# Changes to a nanobody designed against BolA-like protein 3

Target, BolA-like protein 3: MFASQTEGELKVTQVLKEKFPRATAIKVTDISGGCGAMYEIKIESEEFKEKRTVQQHQMVNQALKEEIKGMHGLRIFTSVPKH

Starting nanobody, numbered sequentially along its chain: QVQLVESGGGLVQAGGSLRLSCAASGITGGLYYMGWYRQAPGKERELVAGINYYGGSTYYADSVKGRFTISRDNAKNTVYLQMNSLKPEDTAVYYCAALLEEDLSTLYWGQGTQVTVSS

Co-folded model of the target and the binder:
């Protein structure tokens, strides 16, 4: 979205940039109405190459587990850069 | 195939209680998240309560906090929403939703159950 990001969206984005330094795209959206309870994450990174979808999702889930307390759920979309 | 079936909706007087159930079937892996959403006429679907299976943490919207309680029965792959002190503004179709461990991008939905709170 083009609306201003929430504090939680910014924090999650920063953690993902730190944990996936070669990511080529990261989009984080609070899908709990701004409460920080549930986020939708779209992340494109070559670090996902040759991994099964469940492994890619668990990499993201683990990356956020220790840095963001109180987060309830994550809807995760992963992709590998083309070319 | 994954199915979510809600039950327990109905008509209740303001101040009353209802307990919703959502049974998940056809699951080949583990559950990651289950939640209750509601949609009143002319409004967007909103998250009401949720439970994360990895840490057991729970979430409640401010409008229901202290009145609604989400719980689970792991043996039955079932979640419950206990709704106390119901108000007319809680009137909505309530939907169960789930995310599975094996694919966190696909959100599964139940058919919905009507809750009507009369004054």
């Amino acid at each position: 979205m083009f609306a201003s990001q929430t504090e939680g969206e910014l924090k999650v984005t920063q953690v993902l940039k730190e944990k996936f330094p070669r990511a080529t795209a990261i989009k984080v959206t609070d899908i709990s109405g701004g409460c920080g309870a549930m986020y939708e994450i779209k992340i494109e990174s070559e670090e996902f190459k040759e991994k099964r979808t469940v492994q890619q999702h668990q990499m993201v889930n683990q990356a956020l587990k220790e840095e963001i307390k109180g987060m309830h759920g994550l809807r995760i979309f992963t992709s590998v850069p083309k070319h | 195939q994954v199915q979510l079936v809600e039950s327990g909706g109905g008509l209740v007087q303001a101040g009353g209680s209802l307990r919703l159930s959502c049974a998940a079937s056809g699951i080949t892996g583990g559950l990651y998240y289950m939640g209750w959403y509601r949609q009143a006429p002319g409004k967007e679907r909103e998250l009401v309560a949720g439970i994360n299976y990895y840490g057991g943490s729970t979430y409640y919207a401010d409008s229901v906090k202290g009145r609604f309680t989400i719980s689970r029965d792991n043996a039955k792959n079932t979640v419950y929403l206990q709704m106390n002190s119901l108000k007319p503004e809680d009137t909505a179709v309530y939907y169960c939703a789930a995310l599975l461990e094996e694919d966190l991008s696909t959100l599964y939905w139940g058919q919905g159950t009507q809750v009507t709170v009369s004054s």

All structures and binding effects described here are computational predictions, not measurements.

## S105K

The first candidate, S105K in the binder's CDR3, ranked lower than the starting design. It exchanged a small hydroxyl side chain for a long, positively charged one. Neither sequence could be placed reliably on the target, so the loss could not be traced to any contact. The starting design remained the best design so far.

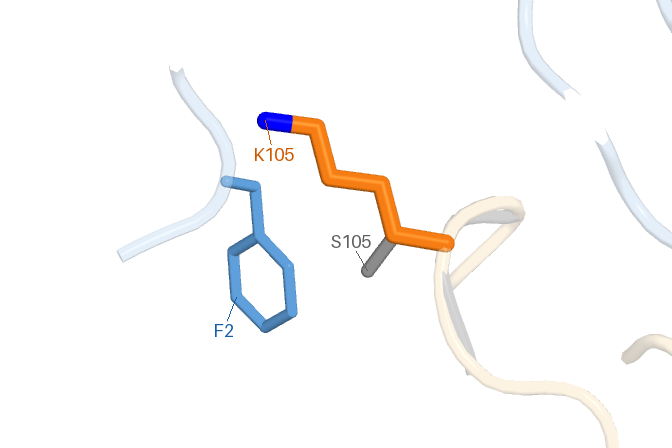
S105K near target F2, with the old binder laid onto the new pose; in the close-ups, old side chains are gray, new ones orange and target residues blue. In every panel, a dashed line is a polar contact in that particular model; some don't hold up in repeat predictions, and the text doesn't count them.

## L104Q + L107D

L104Q + L107D was computed to be unfavorable. Two hydrophobic leucines in CDR3 became a neutral amide and an acid, making the loop considerably more polar. The binding position stayed uncertain, and the effects of the two changes could not be separated. The pair was dropped.

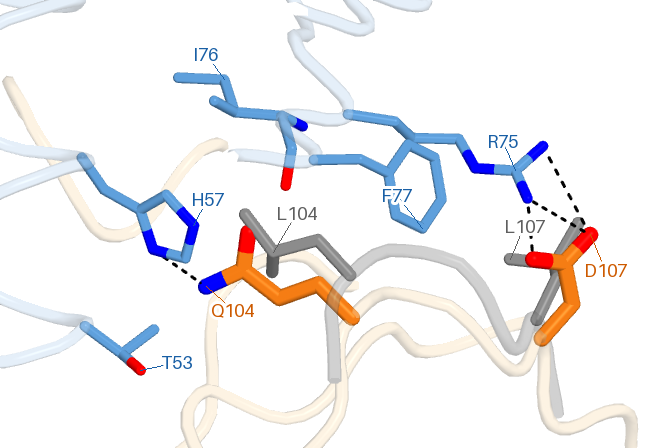
L104Q + L107D with target T53, H57, R75, I76 and F77, the old binder laid onto the new pose.

## L99D + S105Y

With L99D + S105Y, predicted affinity decreased. This candidate put a negative charge in place of a leucine near the start of CDR3 and a large aromatic ring in place of a serine farther along. No dependable interface emerged to explain the result, and neither change was kept.

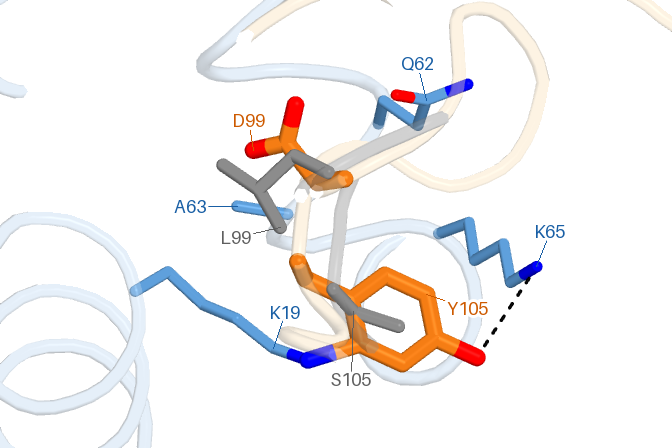
L99D + S105Y with target K19, Q62, A63 and K65, the old binder laid onto the new pose.

## L104P

L104P ranked below the starting design and was set aside. Proline restricts the backbone and lacks the amide hydrogen that other residues can donate to a hydrogen bond. Whether either property mattered in CDR3 was unclear, because the nanobody still had no well-defined position on the target.

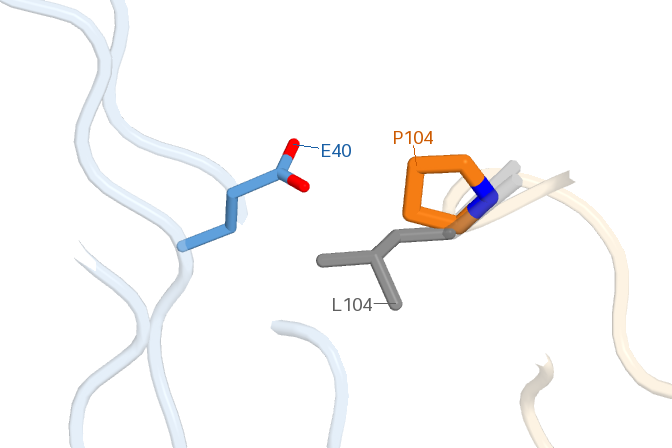
L104P near target E40, with the old binder laid onto the new pose.

## G50Y

The CDR2 change G50Y was expected to reduce affinity. Replacing glycine with tyrosine adds considerable bulk and removes some backbone freedom. The modelled complex was too uncertain to show what the ring did, and the glycine was retained.

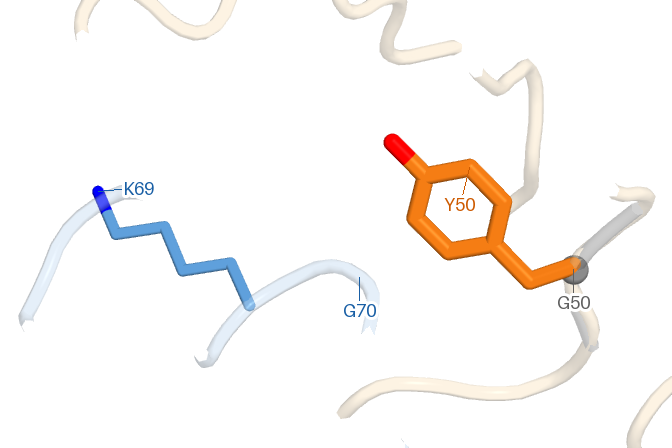
G50Y near target K69 and G70, with the old binder laid onto the new pose.

## Y32W + E102I

Y32W + E102I was computed to be unfavorable relative to the starting design. It enlarged an aromatic side chain in CDR1 and replaced an acid in CDR3 with a branched hydrocarbon. The added hydrophobic surface did not bring a reliable binding arrangement, and both changes were discarded.

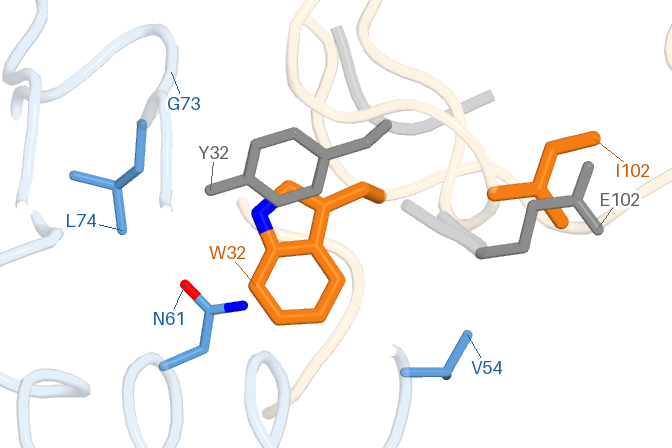
Y32W + E102I with target V54, N61, G73 and L74.

## Y32Q + S105T

The candidate carrying Y32Q + S105T ranked lower. The CDR1 ring gave way to a flexible amide, while the CDR3 serine gained a methyl group and kept its hydroxyl. With no trustworthy contacts to compare, neither change could be singled out, and neither was carried forward.

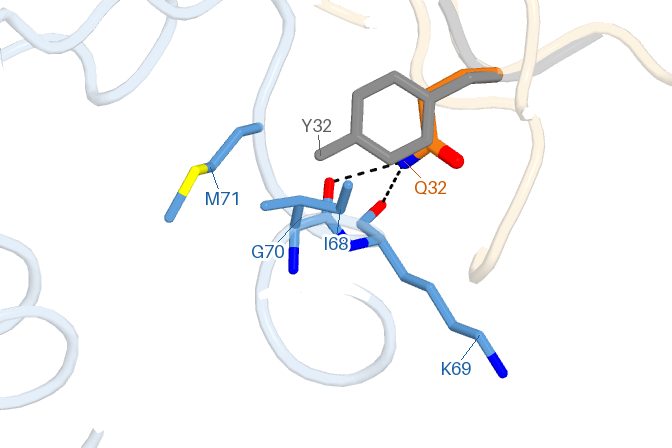
Y32Q near target I68, K69, G70 and M71, with the old binder laid onto the new pose.

## L104V

Predicted affinity decreased with L104V. Valine kept this CDR3 position hydrophobic but made it shorter and branched closer to the backbone. The placement of the nanobody remained unresolved, leaving no structural explanation, and the change was not adopted.

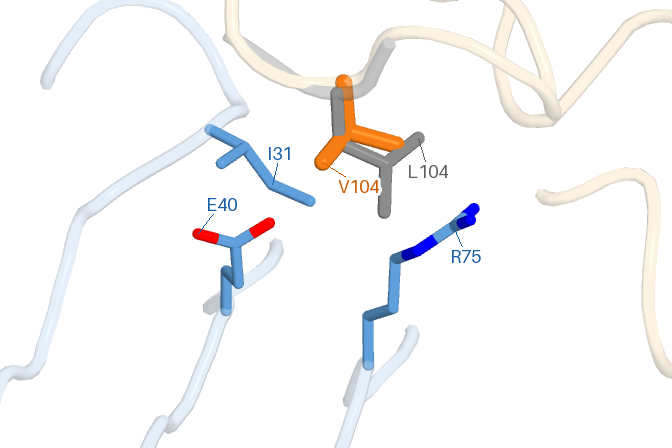
L104V with target I31, E40 and R75, the old binder laid onto the new pose.

## Y32S

Y32S was expected to reduce affinity. Serine preserved a hydroxyl group in CDR1 but removed the ring and most of the side chain's reach. No credible interface was available for interpreting the loss, and the starting sequence remained the best design so far.

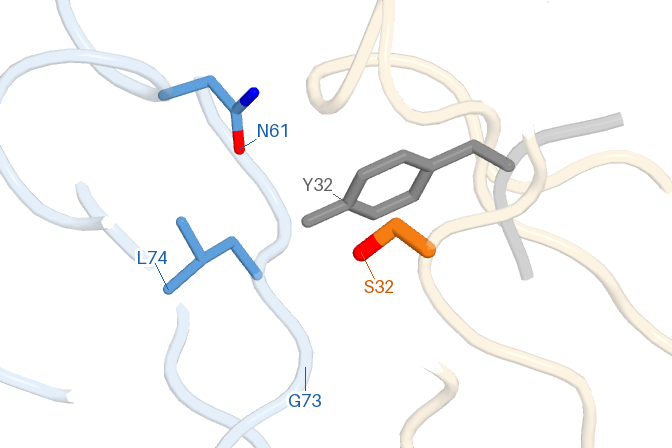
Y32S with target N61, G73 and L74.

## Y54F + L104Q

Y54F + L104Q ranked far higher than the starting design. The nanobody now took up a well-defined position on the target. In CDR2, F54, which lacked the former tyrosine's hydroxyl, rested against target N61 and I68.

In CDR3, Q104 lay against target H57 and I76, between a helix and a strand. Its side chain hydrogen-bonded to target N61 and to the backbone of target L74, while its own backbone hydrogen-bonded to target H57 and to the backbone of I76. Glutamine is similar in size to leucine but ends in an amide that can both donate and accept hydrogen bonds, which plausibly suited this partly polar site.

The gain nevertheless belonged to the pair: neither change was tested alone, and L104Q had ranked lower when combined with L107D. This candidate became the best design so far.

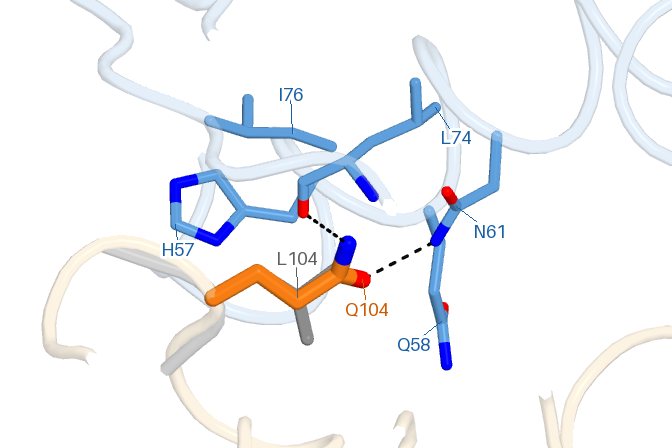
L104Q with target H57, Q58, N61, L74 and I76.

## S57R + Q104P

S57R + Q104P was computed to be strongly unfavorable, and the defined binding arrangement disappeared. Binder S57 in CDR2 had hydrogen-bonded to the backbone of target M71, a close approach that the much longer arginine might not have reproduced. Proline at binder position 104 removed both the side-chain amide and the backbone hydrogen available for bonding to the target. Either change could have been responsible, and both were rejected.

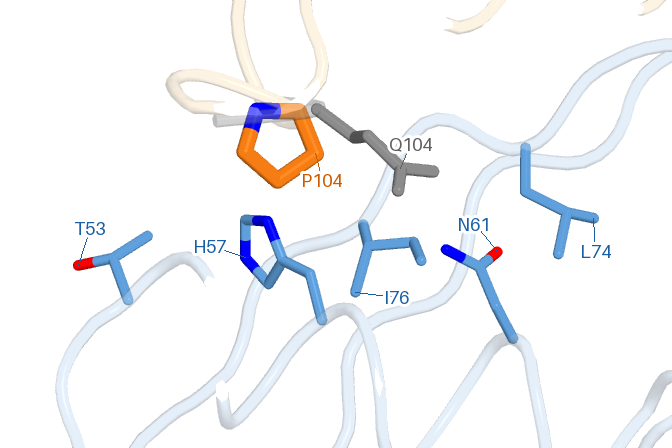
Q104P with target T53, H57, N61, L74 and I76, the variant laid onto the earlier design's pose.

## Y59F + S105G

Y59F + S105G ranked lower than the best design so far. In CDR2, F59 preserved the tyrosine's contacts with target A37 and H72 and also reached C35. In CDR3, G105 kept the backbone hydrogen bond to target R75 but lost the serine's contact with F77. Elsewhere, binder Y32 lost its hydrogen bond and packing with target N61.

The missing F77 contact and glycine's greater flexibility may have weakened the fit of CDR3, although a cost from removing the tyrosine hydroxyl could not be excluded. Neither change was kept.

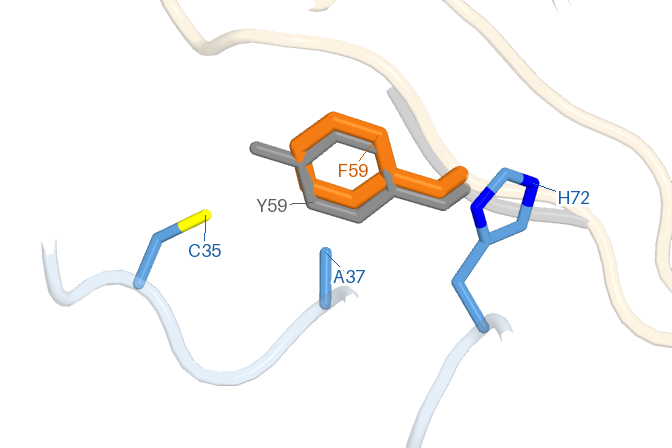
Y59F with target C35, A37 and H72.

## Q104W

Q104W caused a large decrease in predicted affinity, and the nanobody could no longer be placed with confidence. Because this was a single change, it showed directly that the predicted interface was sensitive to binder position 104. Tryptophan was probably too bulky for the space beside target H57 and I76, and its indole could not reproduce the amide's bonding to both N61 and the L74 backbone. Together with the leucine, valine and proline candidates, this suggested a need for a particular size and polar geometry. Q104 stayed.

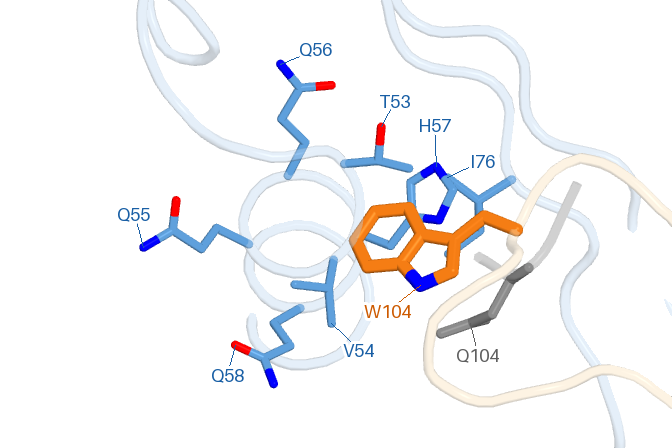
Q104W with target T53, V54, H57, Q58 and I76, the variant laid onto the earlier design's pose.

## Y33I

The CDR1 change Y33I was expected to enhance affinity. The tyrosine had touched target M38, H72 and G73, and the smaller isoleucine kept the contacts with M38 and H72.

Several other contacts shifted. Binder Y32 gave up its interactions with target N61 and its packing against L74, but gained a hydrogen bond to the L74 backbone. In the framework, binder Y37 formed a hydrogen bond to the backbone of target I31, and binder L47 made a backbone-to-backbone hydrogen bond with target S32. A compact hydrophobic residue may have suited the methionine while letting the framework settle against this target loop. The candidate became the best design so far, which also showed that binder Y32 could do without target N61.

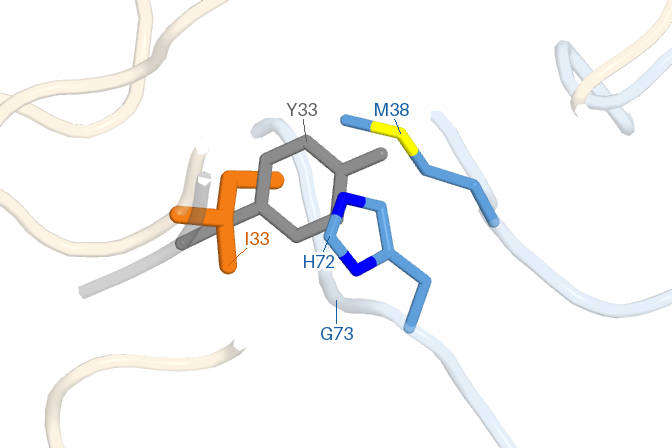
Y33I with target M38, H72 and G73.

## F54I + L99I

Predicted affinity increased with F54I + L99I. By this stage, binder F54 only grazed target Q58 and N61, and the isoleucine that replaced it made no persistent target contact. In CDR3, I99 lay against target M38 and R75, as the leucine had. A hydrocarbon side chain can suit both a methionine and the aliphatic stem of an arginine.

Nearby, binder I33 gained contact with target G73, and binder S105 gained a backbone-to-backbone hydrogen bond with target I76. The improvement may therefore have come from a closer fit along the target strand, though it could not be assigned to either change alone. Both were carried into the best design so far.

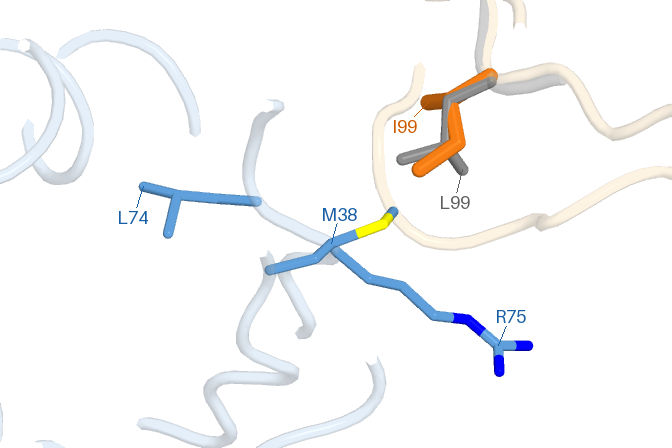
L99I with target M38, L74 and R75.

## Y32E

Y32E was computed to be strongly unfavorable. Binder E32 still hydrogen-bonded to the backbone of target L74, but the tyrosine's packing against G73 was gone. Glycine has no side chain, so a flat ring can lie close to its backbone. Glutamate probably covered that surface poorly and may have paid a penalty for bringing a charge into the interface.

The earlier candidates with serine, glutamine or tryptophan here were consistent with a preference for tyrosine, but their uncertain structures, and the accompanying changes in the latter two, made them weak evidence. Y32 was retained.

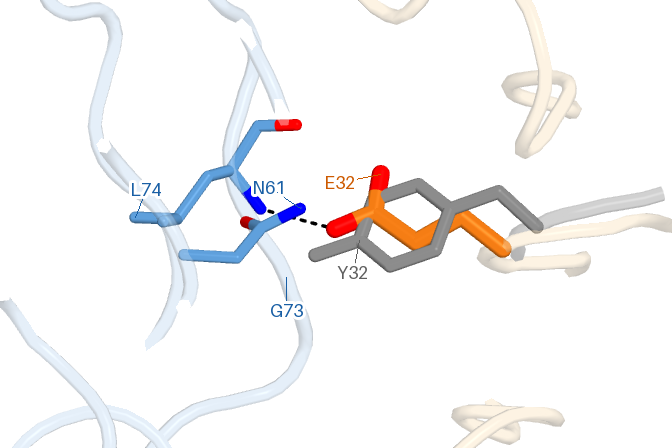
Y32E with target N61, G73 and L74.

## Q104P + T106K

Q104P + T106K ranked far lower, with no reliable binding position remaining. Binder T106 had made only glancing contact with target R75, and lysine could have brought a like charge near that arginine. The loss of Q104's hydrogen bonds and packing seemed the likelier cause, since every replacement of this glutamine had disrupted the modelled complex. The pairing left that unproven, and neither change was kept.

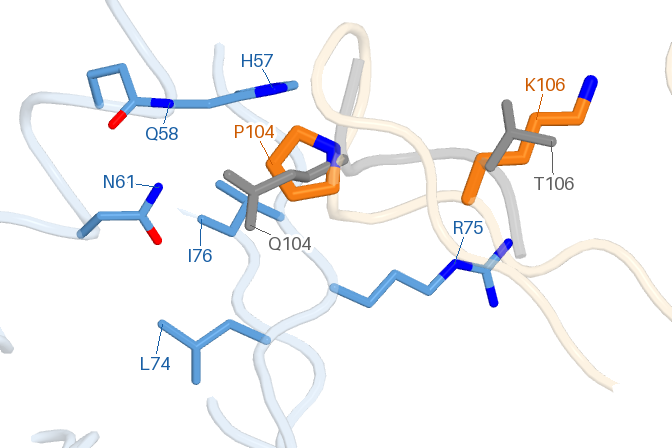
Q104P + T106K with target H57, Q58, N61, L74, R75 and I76, the variant laid onto the earlier design's pose.

## The final design and what the target wants

The best design overall came from the F54I + L99I candidate and differed from the start by Y33I + Y54I + L99I + L104Q. It ranked far higher than the starting nanobody and had a confidently predicted interface.

Final sequence: QVQLVESGGGLVQAGGSLRLSCAASGITGGLYIMGWYRQAPGKERELVAGINYIGGSTYYADSVKGRFTISRDNAKNTVYLQMNSLKPEDTAVYYCAAILEEDQSTLYWGQGTQVTVSS

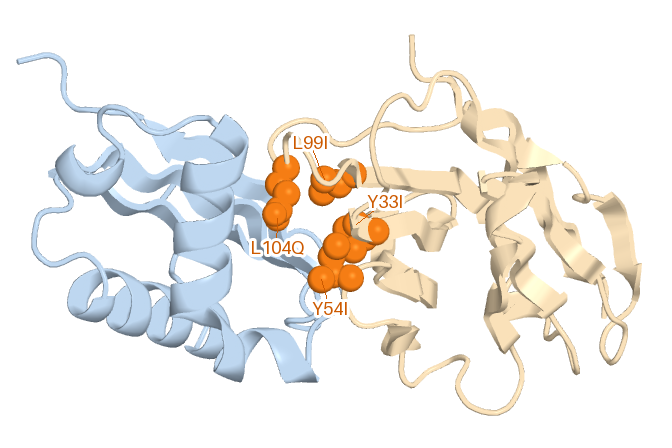
The whole final complex, with the target in pale blue, the binder in pale orange and the side chains that differ from the start as orange spheres.

The predictions favored a binder that followed the target strand from G73 to F77 and reached the neighboring helix at H57 and N61. Glutamine at binder position 104 linked these elements through side-chain and backbone hydrogen bonds. Binder S105 continued the backbone bonding and touched target F77, while L107 rested against target R75.

Beside target M38, the predictions favored compact hydrophobic side chains, with isoleucine at binder positions 33 and 99. At position 32 they favored tyrosine, which covered target G73 and bonded to the L74 backbone. Binder N52 bonded to the backbone of target H72, Y59 lay against target A37 and H72, and framework residues Y37 and L47 held the target loop at I31 and S32. These supporting residues were never changed in isolation, so their side-chain preferences remained open. Position 54 needed no lasting target contact.

The clearest things to avoid, by these predictions, were a bulky ring at binder position 104 and an acid at position 32. Proline at 104 was also consistently disfavored. Glycine at 105, aspartate at 99 or 107, arginine at 57 and lysine at 106 were suspect, but each was seen only alongside another change.